Side-chain replacements in a minibinder against UPF0336 protein CMM_2793

The target was UPF0336 protein CMM_2793, from Clavibacter michiganensis subsp. michiganensis.

Target sequence: MPVNPELQGRVLPAAAPYLVGREKVREFARAVGATHPVHLDPEAARAAGHADVVAPSTFPVVLQAMTVTQLLAEPDTGIDYSRVVHGEQAFTYTRPVVAGDELTATLTVTKVATLGGNAMVTAESAMVDGSGAHVVTAVSTLVVRGDDA

Starting minibinder sequence: GPVYFVYQKVEGPDGLTYRVLLLSEGGDPDDPDFTEEEIDAEFAIRDRILREATDEESALRVAREIQEEYTPPGASPEEKQYIAMFILFMYLFR

The two are predicted to dock like this:
Amino acid sequence: MPVNPELQGRVLPAAAPYLVGREKVREFARAVGATHPVHLDPEAARAAGHADVVAPSTFPVVLQAMTVTQLLAEPDTGIDYSRVVHGEQAFTYTRPVVAGDELTATLTVTKVATLGGNAMVTAESAMVDGSGAHVVTAVSTLVVRGDDA
Amino acid sequence: GPVYFVYQKVEGPDGLTYRVLLLSEGGDPDDPDFTEEEIDAEFAIRDRILREATDEESALRVAREIQEEYTPPGASPEEKQYIAMFILFMYLFR
Repeated sequence: MPVNPELQGRVLPAAAPYLVGREKVREFARAVGATHPVHLDPEAARAAGHADVVAPSTFPVVLQAMTVTQLLAEPDTGIDYSRVVHGEQAFTYTRPVVAGDELTATLTVTKVATLGGNAMVTAESAMVDGSGAHVVTAVSTLVVRGDDA
Repeated sequence: GPVYFVYQKVEGPDGLTYRVLLLSEGGDPDDPDFTEEEIDAEFAIRDRILREATDEESALRVAREIQEEYTPPGASPEEKQYIAMFILFMYLFR
């Protein structure tokens, strides 16, 4: 089954609000090798002007994993995950993510295209705080290998 | 041909953008083609994660080994963090 071209432009329901936990930020920072004290020590973060530990700039991948999972569960997408590679991951920031933020991510499929017999699906999640202000947008490019590849 | 992780940090009108992708040596990160070599390399990474990452300890070991194999020489600490995140993302969807 080919990837459904009608996915382009589809906006998924907003994911459940995600509370950015201090311990999750610390664990994530250690896992990716982000060793700056502002990611680990609340006192260092406050001295640098933040309310709590600052999530590494890679951290929104946690929310993007939630919204991409949501996309893969949609009916009739034609996306066979056994054939998917992650072609690209990008983040565009308005402000850093800080522990205590409550973020809501909304995924839009911005592009569905064919490239060399494979499909390319661009998934863009805008992440807003409790006031509705934009914090960061995550973009994943999924490359779906065709059956005849 | 060899495939490596490529990291970019770009400041633009919409803010600061960080991006990471897996690219053939000599490829253009601003116009990626997602060649069969790049796709095969990522499937090989994904298959390795599925085969070898069976608990937290083995997942960390496998991620470190993949990172060392696919990170270009001289990568900055920031670049290494983005590569680690990209491997983690692959693991989450294994």

Every structure and every verdict on binding here came from prediction, and none was measured.

Swapped into the starting design, our first baseline, Arg46→Asn probably impaired predicted binding. From the binder's first helix, the arginine had hydrogen-bonded to the backbone of target Tyr81 and Val84, whereas asparagine only grazed Val84 and Val85. Asparagine can donate hydrogen bonds too, but it was presumably too short to deliver them here.

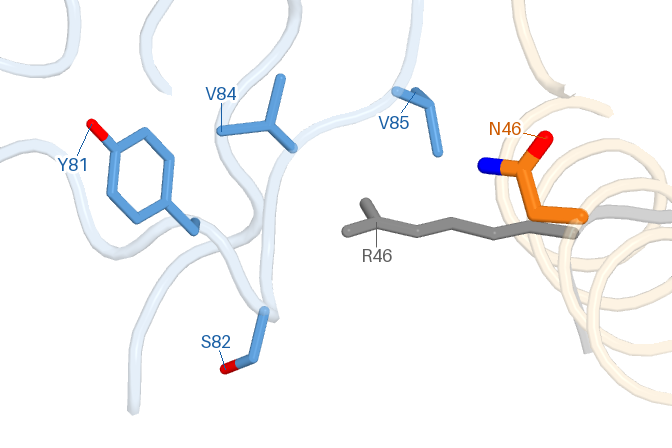
Arg46→Asn beside target Tyr81, Ser82, Val84 and Val85, with the old side chain in gray, the new one in orange and the target residues in blue. Each close-up shows one of several predicted models, with close polar atoms joined by dashes; the text counts only contacts that most of the models share.

Relative to the baseline, Arg46→Ser made the modelled interaction weaker. Serine lost the same backbone hydrogen bonds and kept only a faint contact with target Val85. Taken together, the two variants suggested that polarity alone was not enough, and that the position needed the reach of arginine and its donor-rich tip. Arg46 stayed.

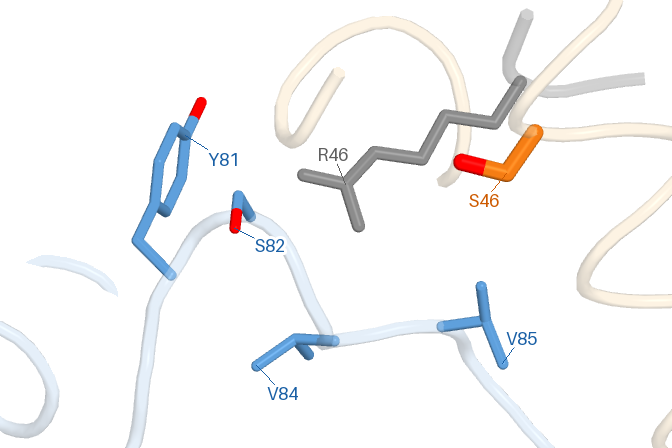
Arg46→Ser with target Tyr81, Ser82, Val84 and Val85.

In the Met90→Ser variant, predicted recognition of the target was about equal to that of the baseline. This methionine, on the binder's third helix, had only brushed target His86, and serine was just as marginal against Tyr81. The larger side chain apparently had little interface work to lose, and the baseline was left as it was.

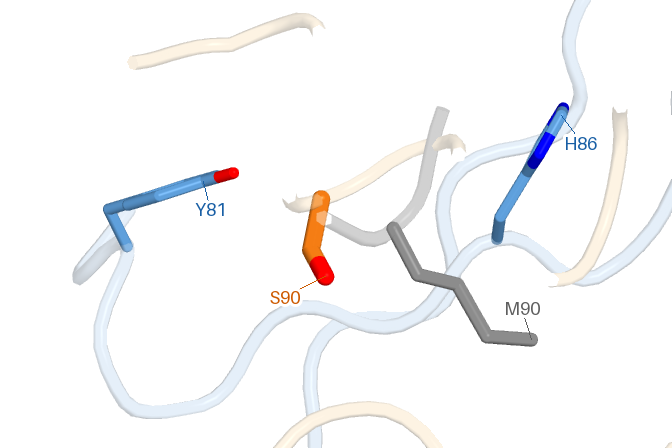
Met90→Ser with target Tyr81 and His86.

The computed affinity conferred by Val20→Gln trailed far behind that of the baseline. Position 20 lay in the binder's second strand, which paired with a target strand, and both residues kept the backbone hydrogen bond to target Gln89. That contact therefore did not explain the loss. One possibility is that valine, branched and hydrophobic, supported the strand better than a flexible, polar glutamine. Elsewhere, binder Phe34 lost touch with target Thr141 and Val143. Valine was retained.

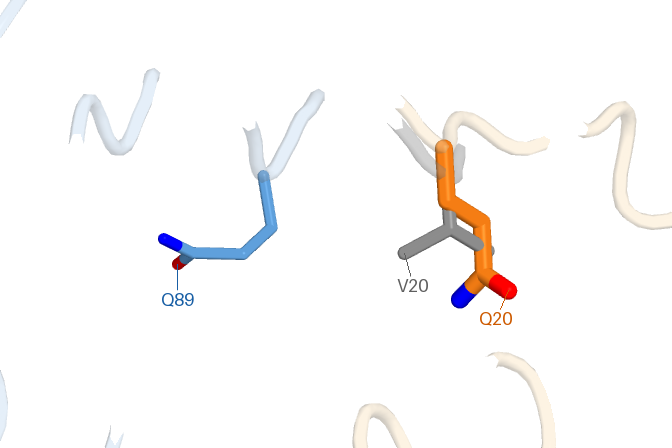
Val20→Gln with target Gln89.

With Gln81→Glu, the complex was predicted to stay about as strong as before. On the binder's third helix, glutamine had rested against target Gly33 and Ala34. Glutamate lay against Val32, Ala34 and Thr58, and hydrogen-bonded to that threonine. Other contacts disappeared, including the backbone bond from binder Leu16 to target Tyr93, so gains and losses may have cancelled. The replacement was not kept.

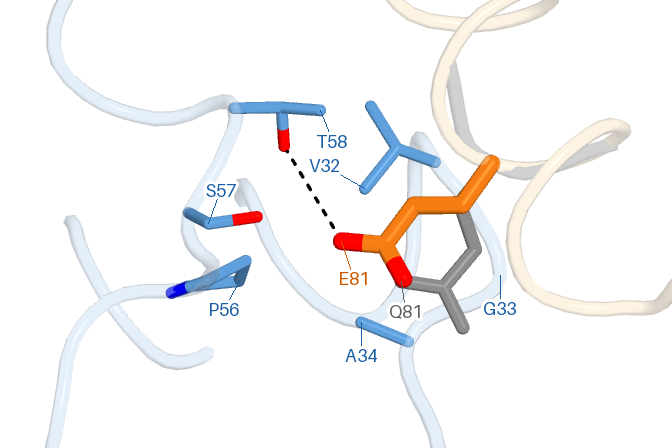
Gln81→Glu with target Val32, Gly33, Ala34 and Thr58 among its neighbours.

Introduced together into the baseline, Leu16→Trp and Phe86→Tyr impaired predicted binding. In the second strand, tryptophan preserved the backbone bond to target Tyr93 and added contacts with Tyr93, Arg95 and Pro96. In the third helix, tyrosine still met target His86 and hydrogen-bonded to its backbone, but gave up the phenylalanine's contacts with Glu88 and Gln89. New contacts were evidently no guarantee of a better design. Neither replacement could be blamed alone, and both were dropped.

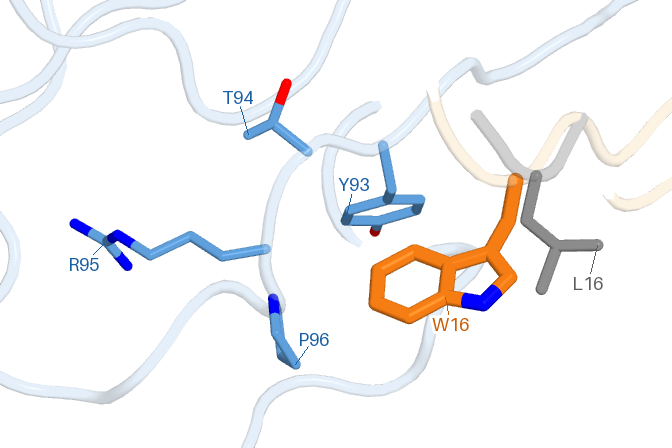
Leu16→Trp with target Tyr93, Thr94, Arg95 and Pro96.

Compared with the baseline, Phe93→Glu made the modelled interaction neither stronger nor weaker. Near the end of the binder's third helix, the ring had covered target Ala65, Val68, Thr69, Leu72, Tyr81 and His86. Glutamate kept Ala65, Tyr81 and His86, and hydrogen-bonded to the tyrosine and histidine. Those polar partners may have made up for the lost hydrophobic contact. The baseline did not change.

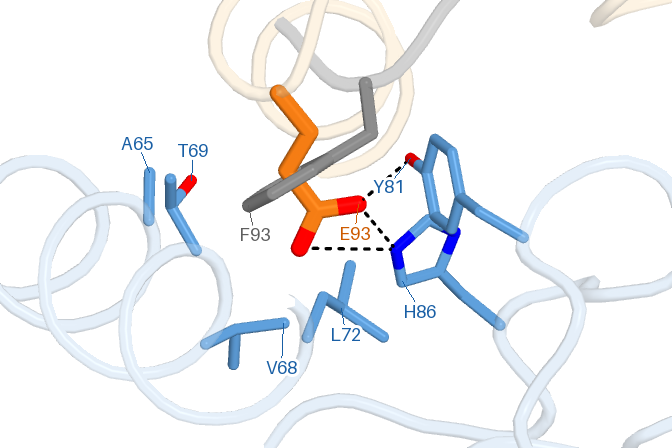
Phe93→Glu with target Ala65, Val68, Thr69, Leu72, Tyr81 and His86.

In the Ile39→Asn variant, computed recognition was on a par with the baseline. Isoleucine, in the first helix, had leaned on target Val85, Val143 and Arg145, while asparagine scarcely reached Asn118 and Val143. The salt bridge from binder Asp40 to target Arg145 went as well. The contacts did not explain why these losses were tolerated, and isoleucine remained.

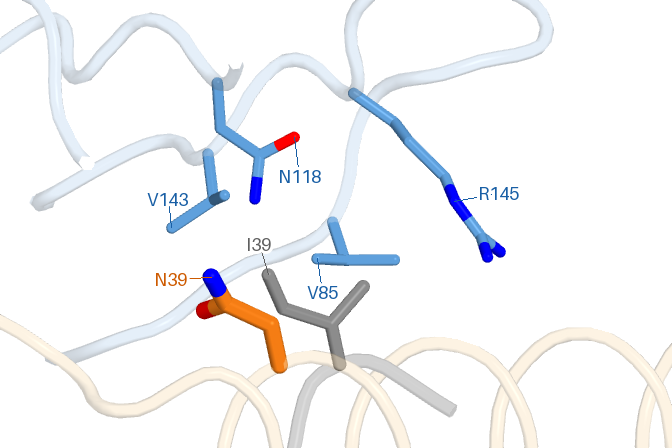
Ile39→Asn with target Val85, Asn118, Val143 and Arg145.

The predicted affinity conferred by Leu21→Arg together with Phe93→Met exceeded that of the baseline. In the second strand, arginine lay against target Glu88 just as leucine had. A positive charge could suit that acidic neighbour, although no salt bridge appeared between them. Methionine kept contact with target Ala65, Val68 and His86, along with the backbone hydrogen bond to Tyr81, but no longer reached Thr69 or Leu72. Its flexible chain may have fitted the patch more easily than a ring. The credit could not be divided, and both replacements entered the new baseline.

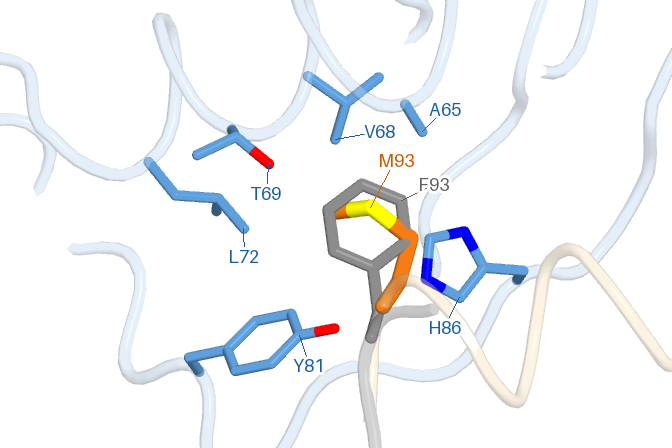
Phe93→Met with target Ala65, Val68, Thr69, Leu72, Tyr81 and His86.

Owing to Glu42→Leu, the modelled complex strengthened. From the first helix, glutamate had touched target Val85 and hydrogen-bonded to the backbone of His86. Leucine kept only the valine contact, so the design improved while giving up a hydrogen bond. A likely reading is that a hydrophobic side chain suited Val85 better and avoided the cost of stripping water from a charge. Leu42 was carried forward.

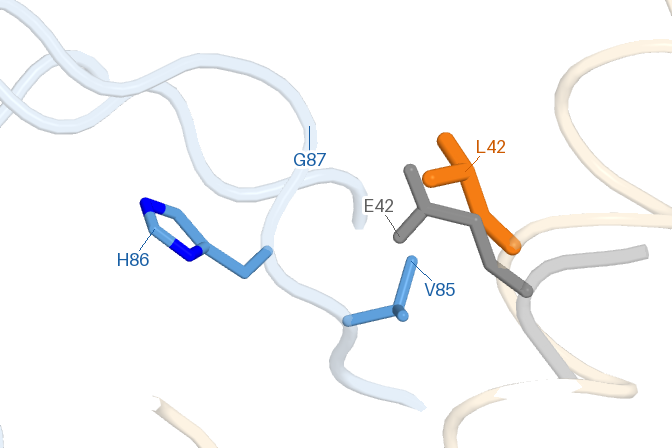
Glu42→Leu with target Val85, His86 and Gly87.

Placed in this new baseline, Phe43→Asp did not appreciably alter predicted binding. The ring, also on the first helix, had spanned target Arg83, Val84, Val85 and Arg145. Aspartate kept Val85 and formed a salt bridge with Arg145, while binder Arg46 lost its bond to the backbone of target Tyr81. Charge pairing seemed roughly to repay what was lost, and phenylalanine stayed.

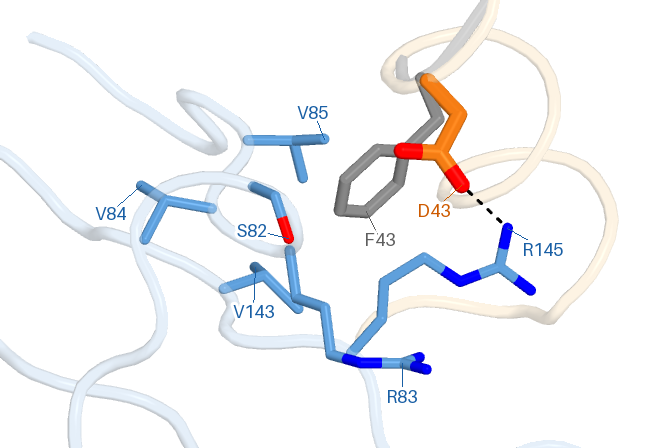
Phe43→Asp with target Ser82, Arg83, Val84, Val85, Val143 and Arg145.

Relative to the baseline, Leu16→Val with Arg21→His left the computed interaction about the same. Both sat in the second strand. Leu16 was by now only loosely in touch with target Phe91, Thr92 and Tyr93, and valine, a good strand former, regained the backbone bond to Tyr93. Histidine met target Glu88 as arginine had. The added strand pairing brought no evident net gain in this combination, and neither replacement was adopted.

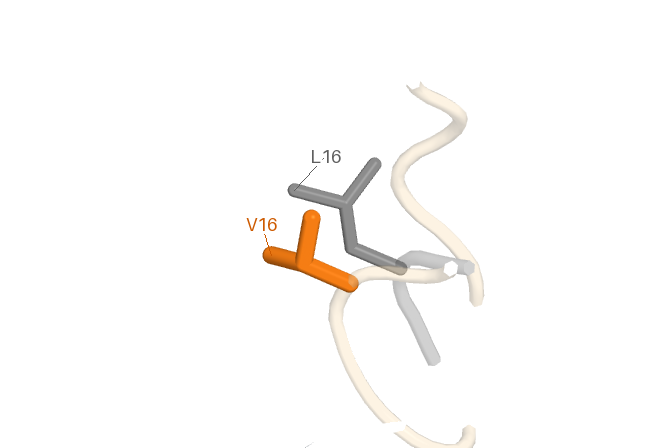
Leu16→Val, with no target residue near enough to be drawn.

In the variant carrying Leu16→Tyr and Glu36→Asn, predicted recognition was poorer than in the baseline. Tyrosine, like leucine, merely skimmed target Phe91, Thr92 and Tyr93. In the first helix, glutamate had been marginally in contact with target Asn118 and Arg145, and asparagine found no consistent partner. Binder Asp40 also lost its salt bridge to Arg145. Removing negative charge near that arginine may have hurt, as may the bulky ring in the strand, but the two were not separated. Both were discarded.

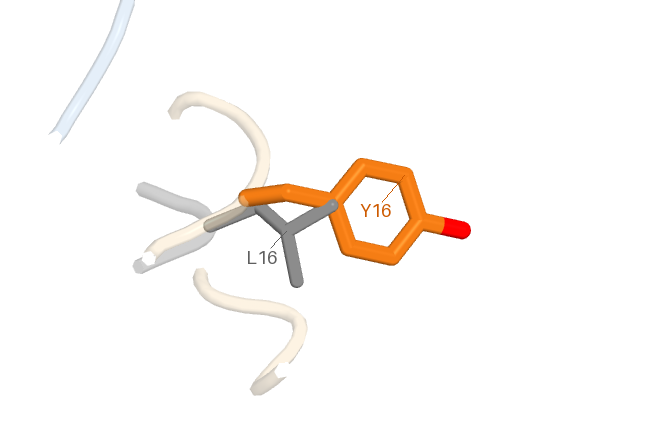
Leu16→Tyr, with no target residue close enough to appear.

The expected affinity with Val20→Leu and Met85→Phe fell short of the baseline's. Leucine maintained the strand's backbone bond to target Gln89. In the third helix, methionine had nestled among target Thr58, Val61, Gln89 and Phe91, and phenylalanine kept all of these but Gln89. The rigid ring may have fitted less well, or leucine may have supported the strand less well than valine. The pair left that question open and was not kept.

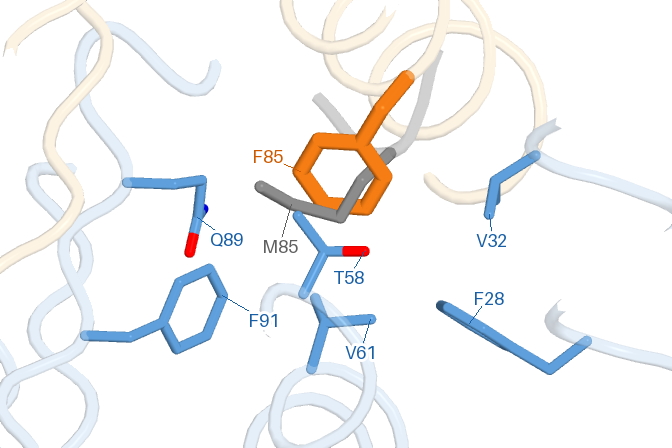
Met85→Phe with target Phe28, Val32, Thr58, Val61, Gln89 and Phe91.

Owing to Tyr18→Arg, the complex was predicted to strengthen slightly. This second-strand position kept its backbone bond to target Phe91 but lost the ring's contact with Tyr93, while binder Phe34, in a loop, picked up target Leu115. Arginine gained no partner of its own, so the contacts offered no clear reason for the small improvement. Arg18 joined the baseline.

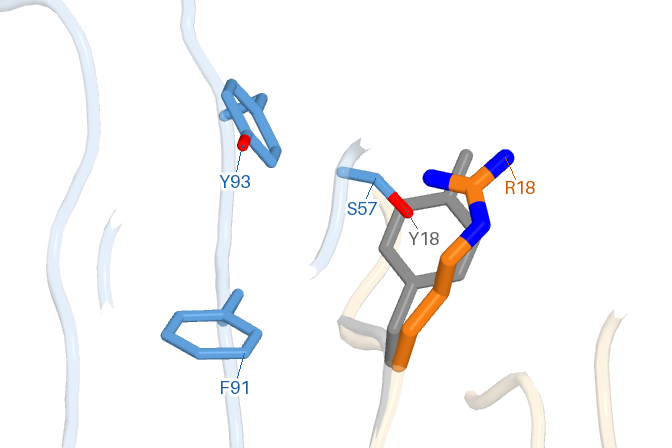
Tyr18→Arg with target Ser57, Phe91 and Tyr93.

Swapped into that baseline, Phe86→Gln and Met93→Leu, both on the third helix, left predicted binding essentially unchanged. Phenylalanine had lain across target His86, Gly87 and Glu88. Glutamine instead hydrogen-bonded to the His86 side chain and to the backbone of His86 and Gly87. Leucine met target Ala65, Val68 and Tyr81, exactly as methionine did in this baseline. It looked like an even trade at one site and a conservative exchange at the other, though opposing effects could not be excluded. Neither was carried forward.

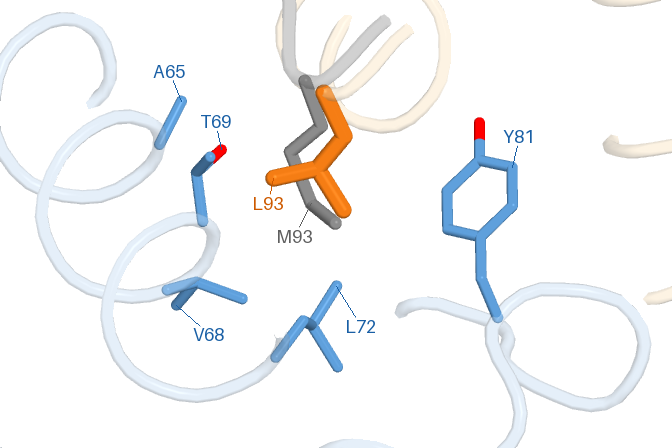
Met93→Leu with target Ala65, Val68, Thr69, Leu72 and Tyr81.

The best design overall thus carried Tyr18→Arg, Leu21→Arg, Glu42→Leu and Phe93→Met. It was predicted to bind far better than the start, with a confidently modelled interface.

Final sequence: GPVYFVYQKVEGPDGLTRRVRLLSEGGDPDDPDFTEEEIDALFAIRDRILREATDEESALRVAREIQEEYTPPGASPEEKQYIAMFILFMYLMR

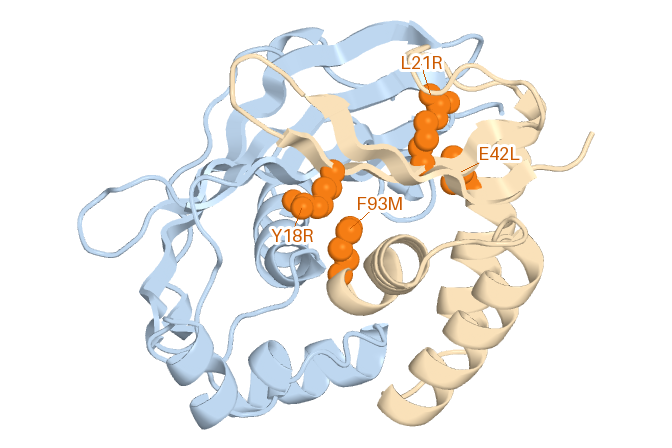
The whole final complex, with the target in pale blue, the binder in pale orange and the side chains that differ from the start as orange spheres.

So what did this target want from a binder? The predictions favored a binder strand paired through positions 18 and 20 with the backbone of target Phe91 and Gln89. Valine was preferred at 20 and arginine slightly so at 18. Beside target Glu88, binder Arg19 made a salt bridge and Arg21 lay close, although Arg21 showed a benefit only in company with Met93. On the first helix, the predictions favored the long reach of Arg46 toward the target backbone around Tyr81 to Val84, and a hydrophobic Leu42 against target Val85. Binder Phe34 in the loop, and Tyr82, Met85, Phe89 and Met93 on the third helix, supplied broad aromatic and hydrophobic contact, though Phe34, Tyr82 and Phe89 were never varied.

Binder positions 39, 43, 81, 90 and 93 accepted the polar replacements tried with little predicted change, as did 86 within a pair. What the predictions argued against was a short polar residue at 46 and, above all, glutamine at 20. More tentatively, because each came with a second replacement, they also disfavored large aromatics at 16, leucine at 20, asparagine at 36, phenylalanine at 85 and tyrosine at 86.